A lone arginine stands on the strands of this binding site, among leucines and a valine, with a glycine-rich tail nearby. The site belongs to a ubiquitin-60S ribosomal protein L40-like protein from Batoidea, the rays and skates, and the sequence may cover just one domain.

Target sequence: MGKTYQVFVNGLKGKTNTIDIGESEDDFKRMTVLSLKKKVVEKVLSEVGDTCDLRLLFSNEQLEDKKTLADYGIQDRSTILAVLGLVGGGMYSE

The binder is a 63-residue minibinder that meets the target with two helices.

Starting design: SRLMRALRRLERFYQEERDGILQFAAQNKGSEKAAYDVMDARRWLDEQYRKATIRIIRRALAQ

Predicted complex (target, then binder):
């Protein structure tokens, strides 16, 4: 069994959430920020839906969707701060 | 009223997000880079709250 690469996502609903990325270092490094955001939403925010905007922060940098974890020096078990905003006000828009 | 209920729900959502930022800050005391992340997160969250509040009010007035 290979090593499982993971990150810790803090800030959502007052909890630290462990996000499993995969068992390959190459797959971990090449993961896009957008893919990570999708994993976070699926694990932590499934009841909120797609009307929310998620901002990820690491080491004084804002994570951009099209960049990879390696672009920011994110490593196995790094801790990322997540903040959720209401995009479009969907649940309140009627 | 419907508008006031929507604004109260938004306030509760914002407070939960703020509590998460404070938890991160407490768990990462002494880290300069974490402090910058906290400051960025608080600033961004306040802007999102302001935008959402304005949009809810505008939609209520347009109906």
């Amino acid at each position: 069994m290979g090593k499982t690469y993971q990150v810790f996502v803090n800030g959502l609903k007052g909890k630290t959430n462990t996000i499993d990325i995969g068992e390959s270092e190459d797959d971990f490094k090449r993961m896009t920020v957008l893919s990570l955001k999708k994993k976070v939403v699926e694990k932590v925010l499934s009841e909120v839906g797609d009307t929310c905007d998620l901002r990820l922060l690491f080491s004084n940098e804002q994570l951009e969707d099209k960049k990879t974890l390696a672009d920011y020096g994110i490593q196995d078990r790094s801790t990322i701060l997540a903040v959720l905003g209401l995009v479009g006000g969907g649940m309140y828009s009627e | 009223s419907r508008l006031m209920r929507a604004l109260r729900r938004l306030e509760r959502f914002y407070q939960e997000e703020r509590d998460g930022i404070l938890q991160f800050a407490a768990q990462n005391k002494g880290s300069e880079k974490a402090a910058y992340d906290v400051m960025d997160a608080r600033r961004w969250l306040d802007e999102q709250y302001r935008k959402a509040t304005i949009r809810i009010i505008r939609r209520a007035l347009a109906q």

All structures and outcomes here are computational predictions, and none has been measured. Each round edits the baseline, meaning the best design so far.

## Round 1: E17Y, K33Q, I56F and R59Y

Versus the baseline, the combination of E17Y, K33Q, I56F and R59Y is predicted to bind far worse. Before the change, the binder's E17 hydrogen-bonds to the backbone of target L84, its K33 to target S59, and its I56 and R59 lie along the target's tail. The variant cannot be placed reliably on the target. Lost hydrogen bonds or crowding by the new rings could be responsible, but no edit can be singled out.

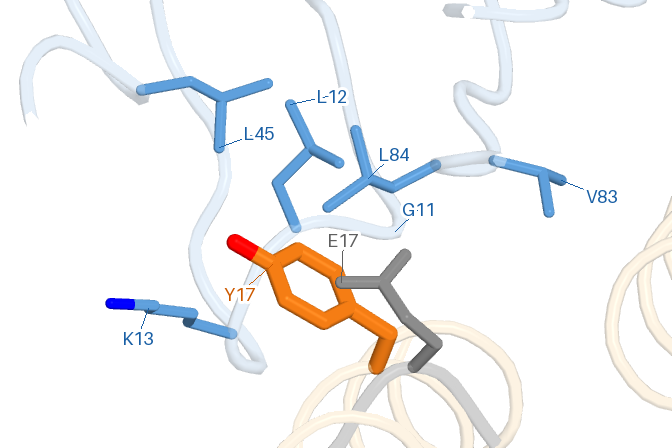
E17Y near target L12, V83 and L84, with the old side chain in gray, the new one in orange and target residues in blue. Dashes in these pictures mark polar contacts in a single prediction; the discussion ignores those that don't recur across predictions.

## Round 2: L45F

Introduced into the binder, L45F gives a predicted affinity that is compromised. The original leucine, on helix 2, rests against target V83. With phenylalanine the binding arrangement becomes uncertain, so we can only infer that a rigid ring is too bulky here.

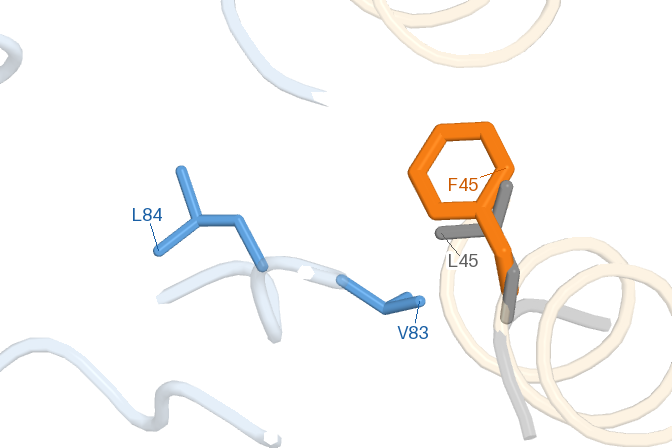
L45F beside target V83 and L84.

## Round 3: F13L

With F13L, the binder may well bind the target just as before, according to the prediction. The phenylalanine on helix 1 covers target L84 and L86, whereas leucine only grazes L86. Meanwhile, binder Y14, L45 and Y49 pick up contact with L86, which may make up for the missing ring. The baseline keeps F13.

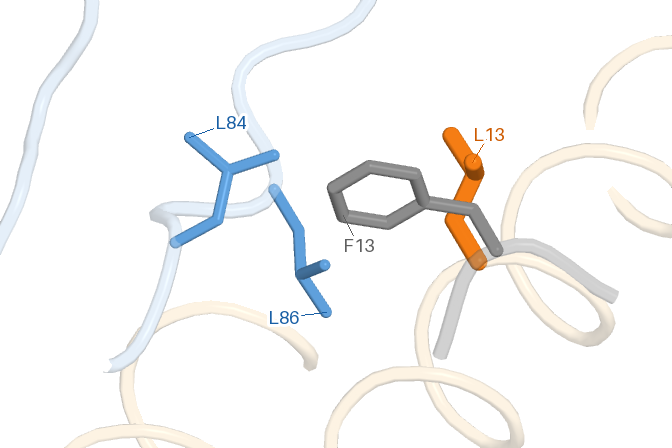
F13L next to target L84 and L86.

## Round 4: E17Q, Y36R, D40S and L45I

For binding to the target, the set of E17Q, Y36R, D40S and L45I is predicted to be beneficial. Much stays familiar: binder Q17 keeps the hydrogen bond to the backbone of target L84, R36 lies against target N60 as the tyrosine did, and I45 still meets target V83.

The big change is at binder position 40. Aspartate formed a salt bridge with target R55, hydrogen-bonded to Q62 and leaned on L57, while serine just brushes L57 and Q62. That salt bridge is evidently dispensable in this combination. Shedding acidic groups that are costly to bury might help, though the contacts don't explain the gain. All four edits enter the baseline.

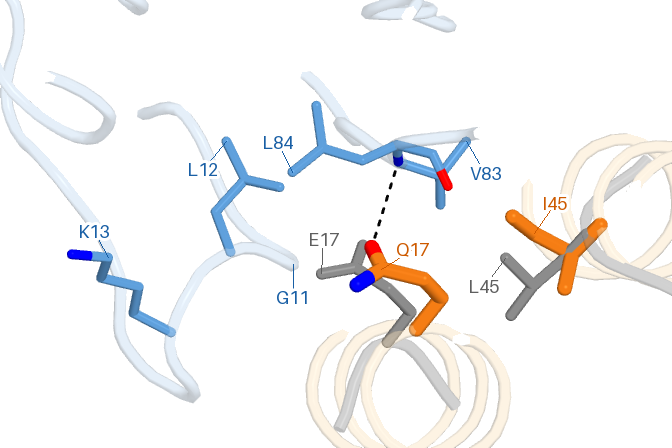
E17Q and L45I, with target L12, V83 and L84.

## Round 5: S40W

Here's the takeaway for S40W: predicted binding improves. Where serine hardly reached target L57 and Q62, tryptophan settles against both. Its broad ring probably shields the leucine from water and fills space that serine left open.

The surroundings adjust too. Binder Q17 gains contact with target L12, and binder K33 with target N60, while contacts with target G14, F58 and V83 slip away from binder Q23, D37 and A41, respectively. W40 is carried forward.

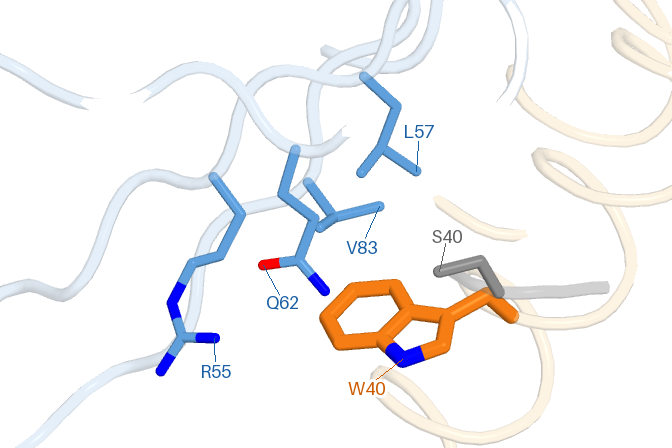
S40W among target R55, L57, Q62 and V83.

## Round 6: R36M

The computed effect of R36M on binding is neutral. Methionine lies against target N60, just as arginine and tyrosine did. This helix 2 position seems to supply a surface for the target's loop, with little need for a positive charge. R36 stays.

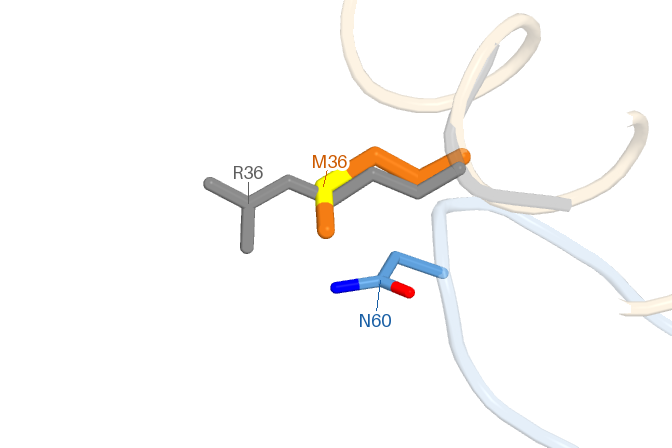
R36M beside target N60.

## Round 7: R9G, E16Q, G20E and D37A

Versus the baseline, the variant with R9G, E16Q, G20E and D37A is expected to bind much more weakly. Binder D37 had hydrogen-bonded to the backbone of target S59 and N60, something alanine's methyl group cannot do. Glycine at binder position 9 gives up most of the contact with target Y92, and Q16 loses the glutamate's faint touch on the target's G11–G14 loop.

Binder E20 does gain contact with that loop, including a hydrogen bond to the G14 backbone, so new contacts alone are no guarantee. Losing D37 is a plausible cause, but the other edits may contribute.

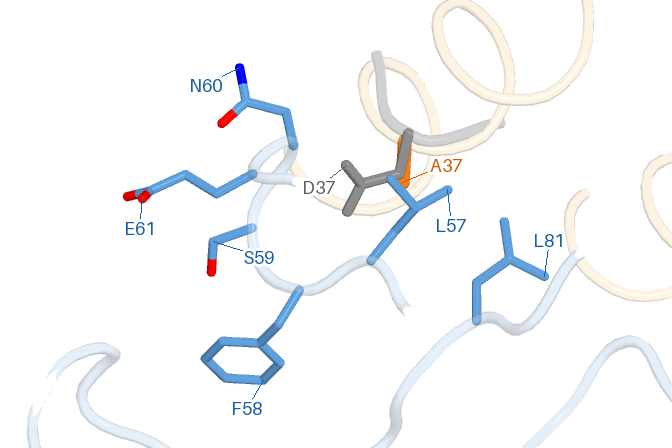
D37A near target L57, S59, N60 and L81.

## Round 8: Q17L, R36M, D37P and R59A

Introduced together, Q17L, R36M, D37P and R59A give a modelled affinity that is severely compromised. No dependable bound structure emerges. The edits remove side chains that hydrogen-bonded to the target's backbone: binder Q17 at L84, D37 at S59 and N60, and R59 at G88. Proline can also distort a helix. R36M was harmless alone, so suspicion falls on the other three.

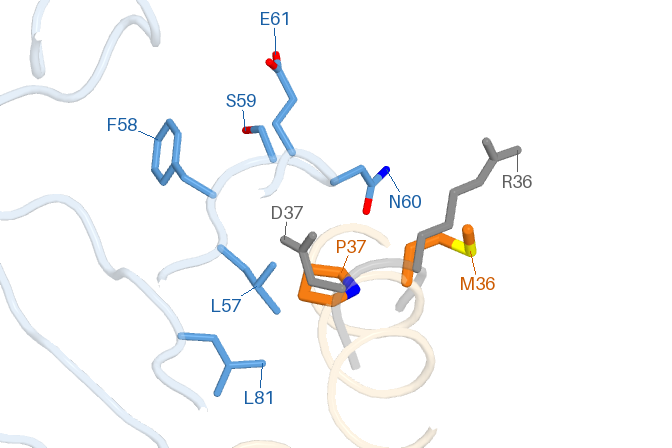
D37P and R36M along target L57, F58, S59 and N60.

## Round 9: F13L on the current baseline

With F13L, the binder may well bind the target less avidly, the prediction now says. In this baseline, binder F13 spans target L84, L86 and M91, and leucine holds only L86. Binder Y14 also loses its contact with target G85 and its hydrogen bond to the L86 backbone, and binder Q17 parts from target L12.

The same edit was neutral in round 3, when neighbors closed in on L86. This time the only gain is between binder A41 and target L81. The ring's value appears to depend on its surroundings, and F13 stays.

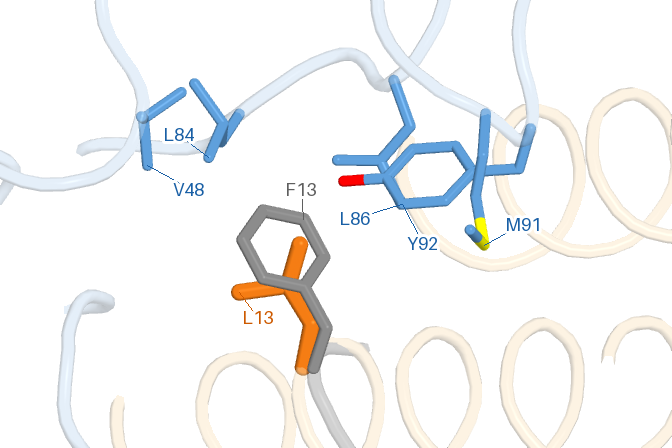
F13L facing target L84, L86 and M91.

## Round 10: R55Q

For binding to the target, the binder edit R55Q is computed to be neutral. This arginine, late in helix 2, hydrogen-bonds to the backbone of target V87. Glutamine instead lies against target G88 and bonds to the G89 backbone. A glycine-rich tail offers several accessible backbone groups, so one partner may be as good as another. The baseline is unchanged.

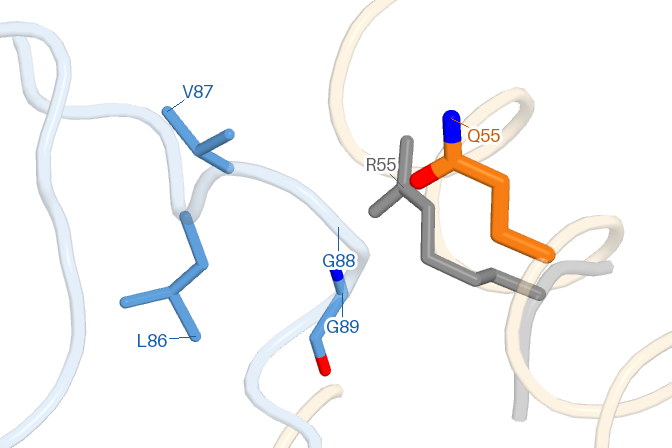
Binder R55Q alongside target V87, G88 and G89.

## Round 11: R9K, Y14A, Q23R and R36L

Here's the takeaway for R9K, Y14A, Q23R and R36L: predicted binding deteriorates sharply. Binder R9 had rested on target Y92, and binder Y14 had covered target G85 while bonding to the L86 backbone. Neither replacement keeps a lasting contact.

Binder L36 still meets target N60, and R23 gains a hydrogen bond to the backbone of target G14. The damage may therefore come from helix 1 letting go of the target's last strand and tail, though the edits aren't separated.

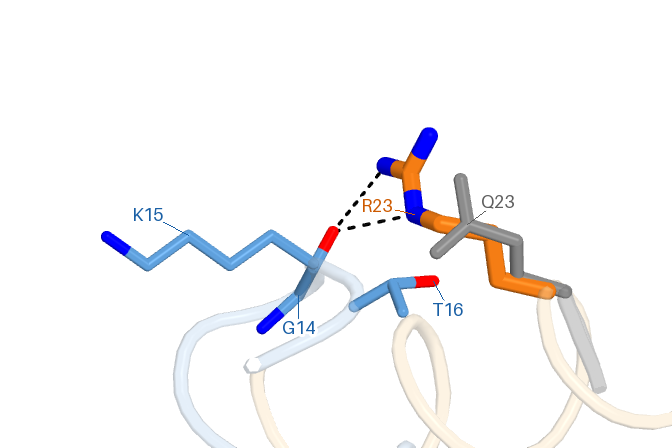
Q23R by target G14, K15 and T16.

## Round 12: F13E

The predicted effect of F13E on binding is negative. Glutamate leaves target L84 and M91 and makes only glancing contact with L86 and G89. A charged group is presumably a poor partner for this greasy patch. As in round 9, binder Y14 loses its hydrogen bond. Binder L10, Y14 and Y49 gather around target L86, but apparently cannot compensate.

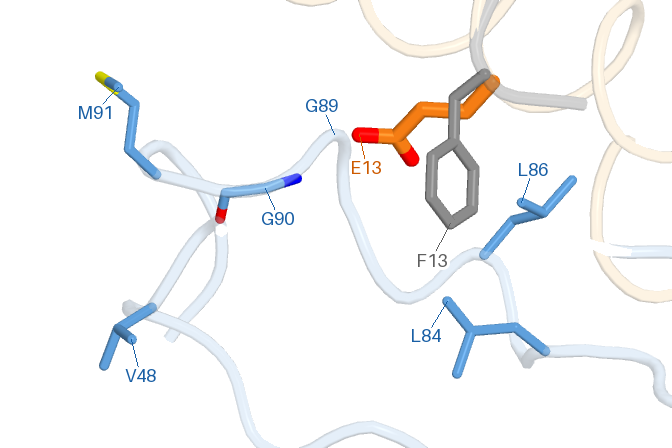
F13E near target L84, L86, G89 and M91.

## Round 13: E16M

Versus the baseline, E16M is predicted to bind about equally well. The binder's glutamate only skims target G11, K13 and G14. Methionine lies against K13, and its backbone hydrogen-bonds to that of G14, while binder R59 gains contact with target Y92. These additions bring no clear benefit, perhaps because they sit at the interface's rim. E16 stays.

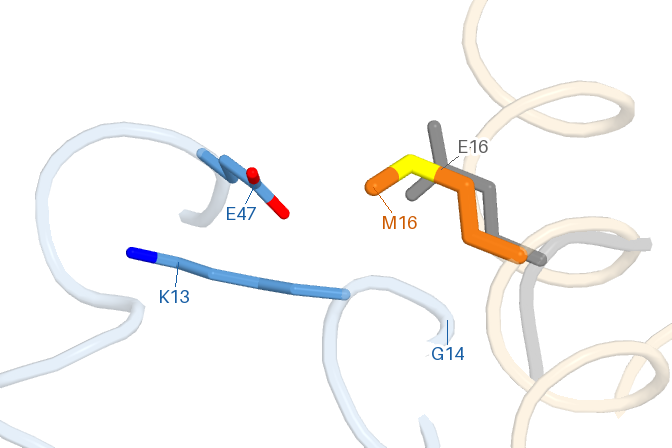
E16M next to target K13 and G14.

## Round 14: L10M

Introduced into the binder, L10M gives an expected affinity that is conserved. Leucine lightly touches target L86, and methionine lightly touches target M91. Trading one marginal hydrophobic contact for another seems to matter little, and the baseline keeps L10.

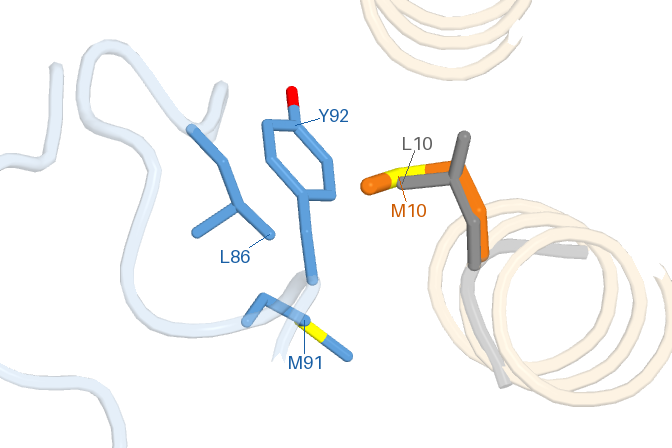
L10M near target L86, M91 and Y92.

## Round 15: Q17E

With Q17E, the model suggests, the binder may well bind the target less avidly. This reverses one edit from round 4 and isolates a preference for glutamine in the current baseline. Both residues rest against target L84 and hydrogen-bond to its backbone, but only glutamine also reaches target L12. A neutral amide is probably easier than a charged carboxylate to tuck beside these leucines. Q17 stays.

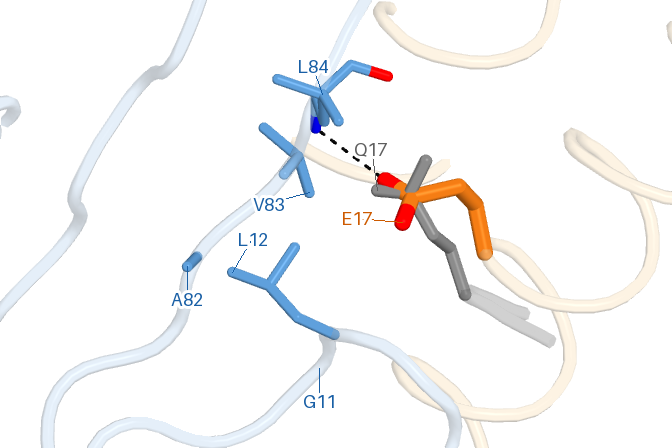
Q17E among target L12, V83 and L84.

## Round 16: R59K

For binding to the target, R59K is modelled as neutral. The binder's arginine hydrogen-bonds to the backbone of target G88, while lysine merely brushes target Y92. Binder Q17 also loses touch with target L12. Neither contact looks essential by itself, which suggests that round 15 has more to do with charge than with L12. R59 stays.

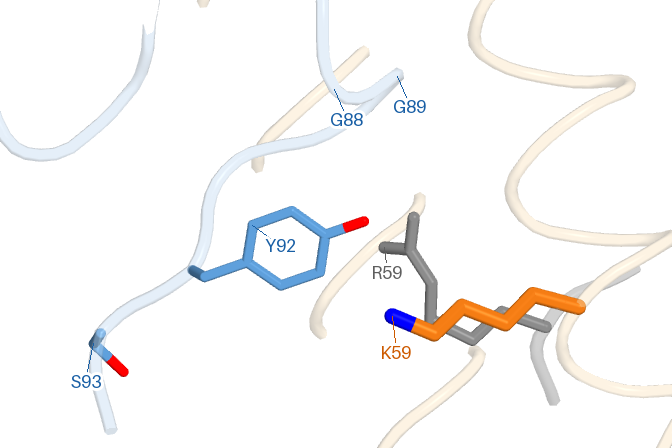
R59K beside target G88, G89 and Y92.

## Round 17: R9W, F24M, D37F and W44Q

Here's the takeaway for R9W, F24M, D37F and W44Q: computed binding deteriorates greatly. The variant's position on the target is unresolved. In the baseline, binder F24 covers target N10, T79 and L81, and binder W44 stretches across target D53, R55 and V83 through G85. Both rings disappear, along with D37's hydrogen bonds and the arginine that met target Y92. Any of these losses could matter.

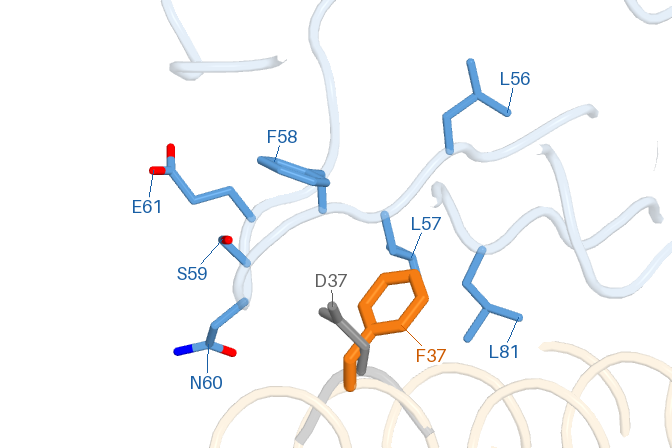
D37F, laid onto the earlier design's pose, near target L57, F58, S59 and N60.

## Round 18: Y14H

The effect of Y14H on binding is predicted to be negative. The binder's tyrosine lies over target G85 and hydrogen-bonds to the L86 backbone, whereas histidine makes no stable contact. Its shorter side chain probably cannot span the gap, which would also fit the contacts lost with alanine in round 11.

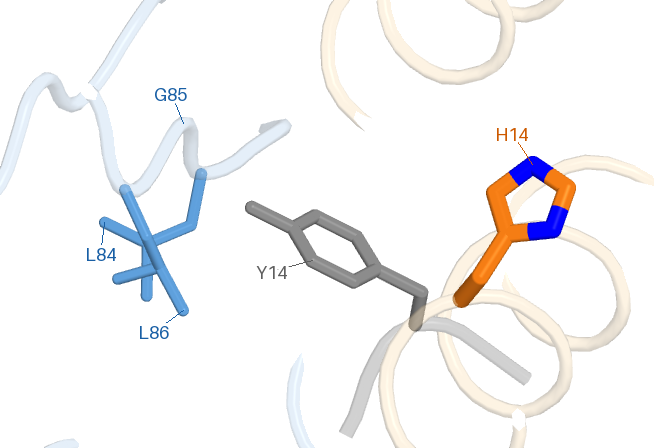
Y14H by target L84, G85 and L86.

## What this target wants

The best design overall comes from round 5 and carries E17Q, Y36R, D40W and L45I relative to the start. It is predicted to bind far better than the starting design, with a confidently modelled interface.

Final design: SRLMRALRRLERFYQEQRDGILQFAAQNKGSEKAARDVMWARRWIDEQYRKATIRIIRRALAQ

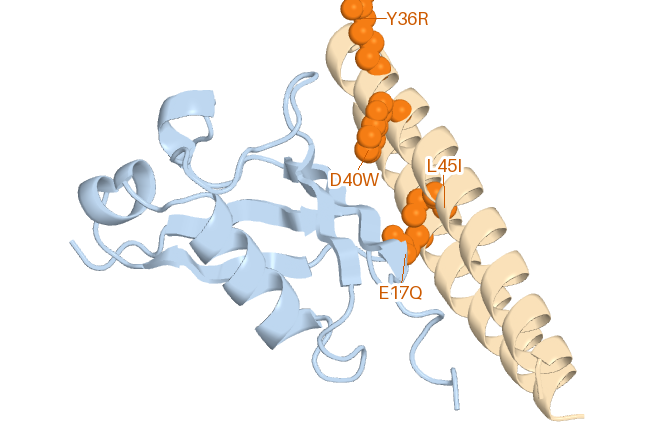
The whole final complex, with the target in pale blue, the binder in pale orange and side chains that differ from the start as orange spheres.

The predictions favor hydrophobic cover for the target's strands, backed by hydrogen bonds to its backbone. Single edits support tryptophan at binder position 40 over target L57 and Q62, and neutral glutamine at 17 against target L84. In the final setting, they also support phenylalanine at 13 over target L84, L86 and M91, and tyrosine at 14 reaching the L86 backbone. Beside target V83, binder position 45 appears to suit leucine or isoleucine.

Binder F24, D37 and W44 look worth keeping for their central contacts, although they were only changed alongside other residues. Binder positions 10, 16, 36, 55 and 59 each tolerate a substitution with little predicted effect.

The predictions argue against acidic residues at binder positions 13 and 17, a smaller side chain at 14 and phenylalanine at 45. The target's arginine, for all its prominence, does not appear to need a salt bridge.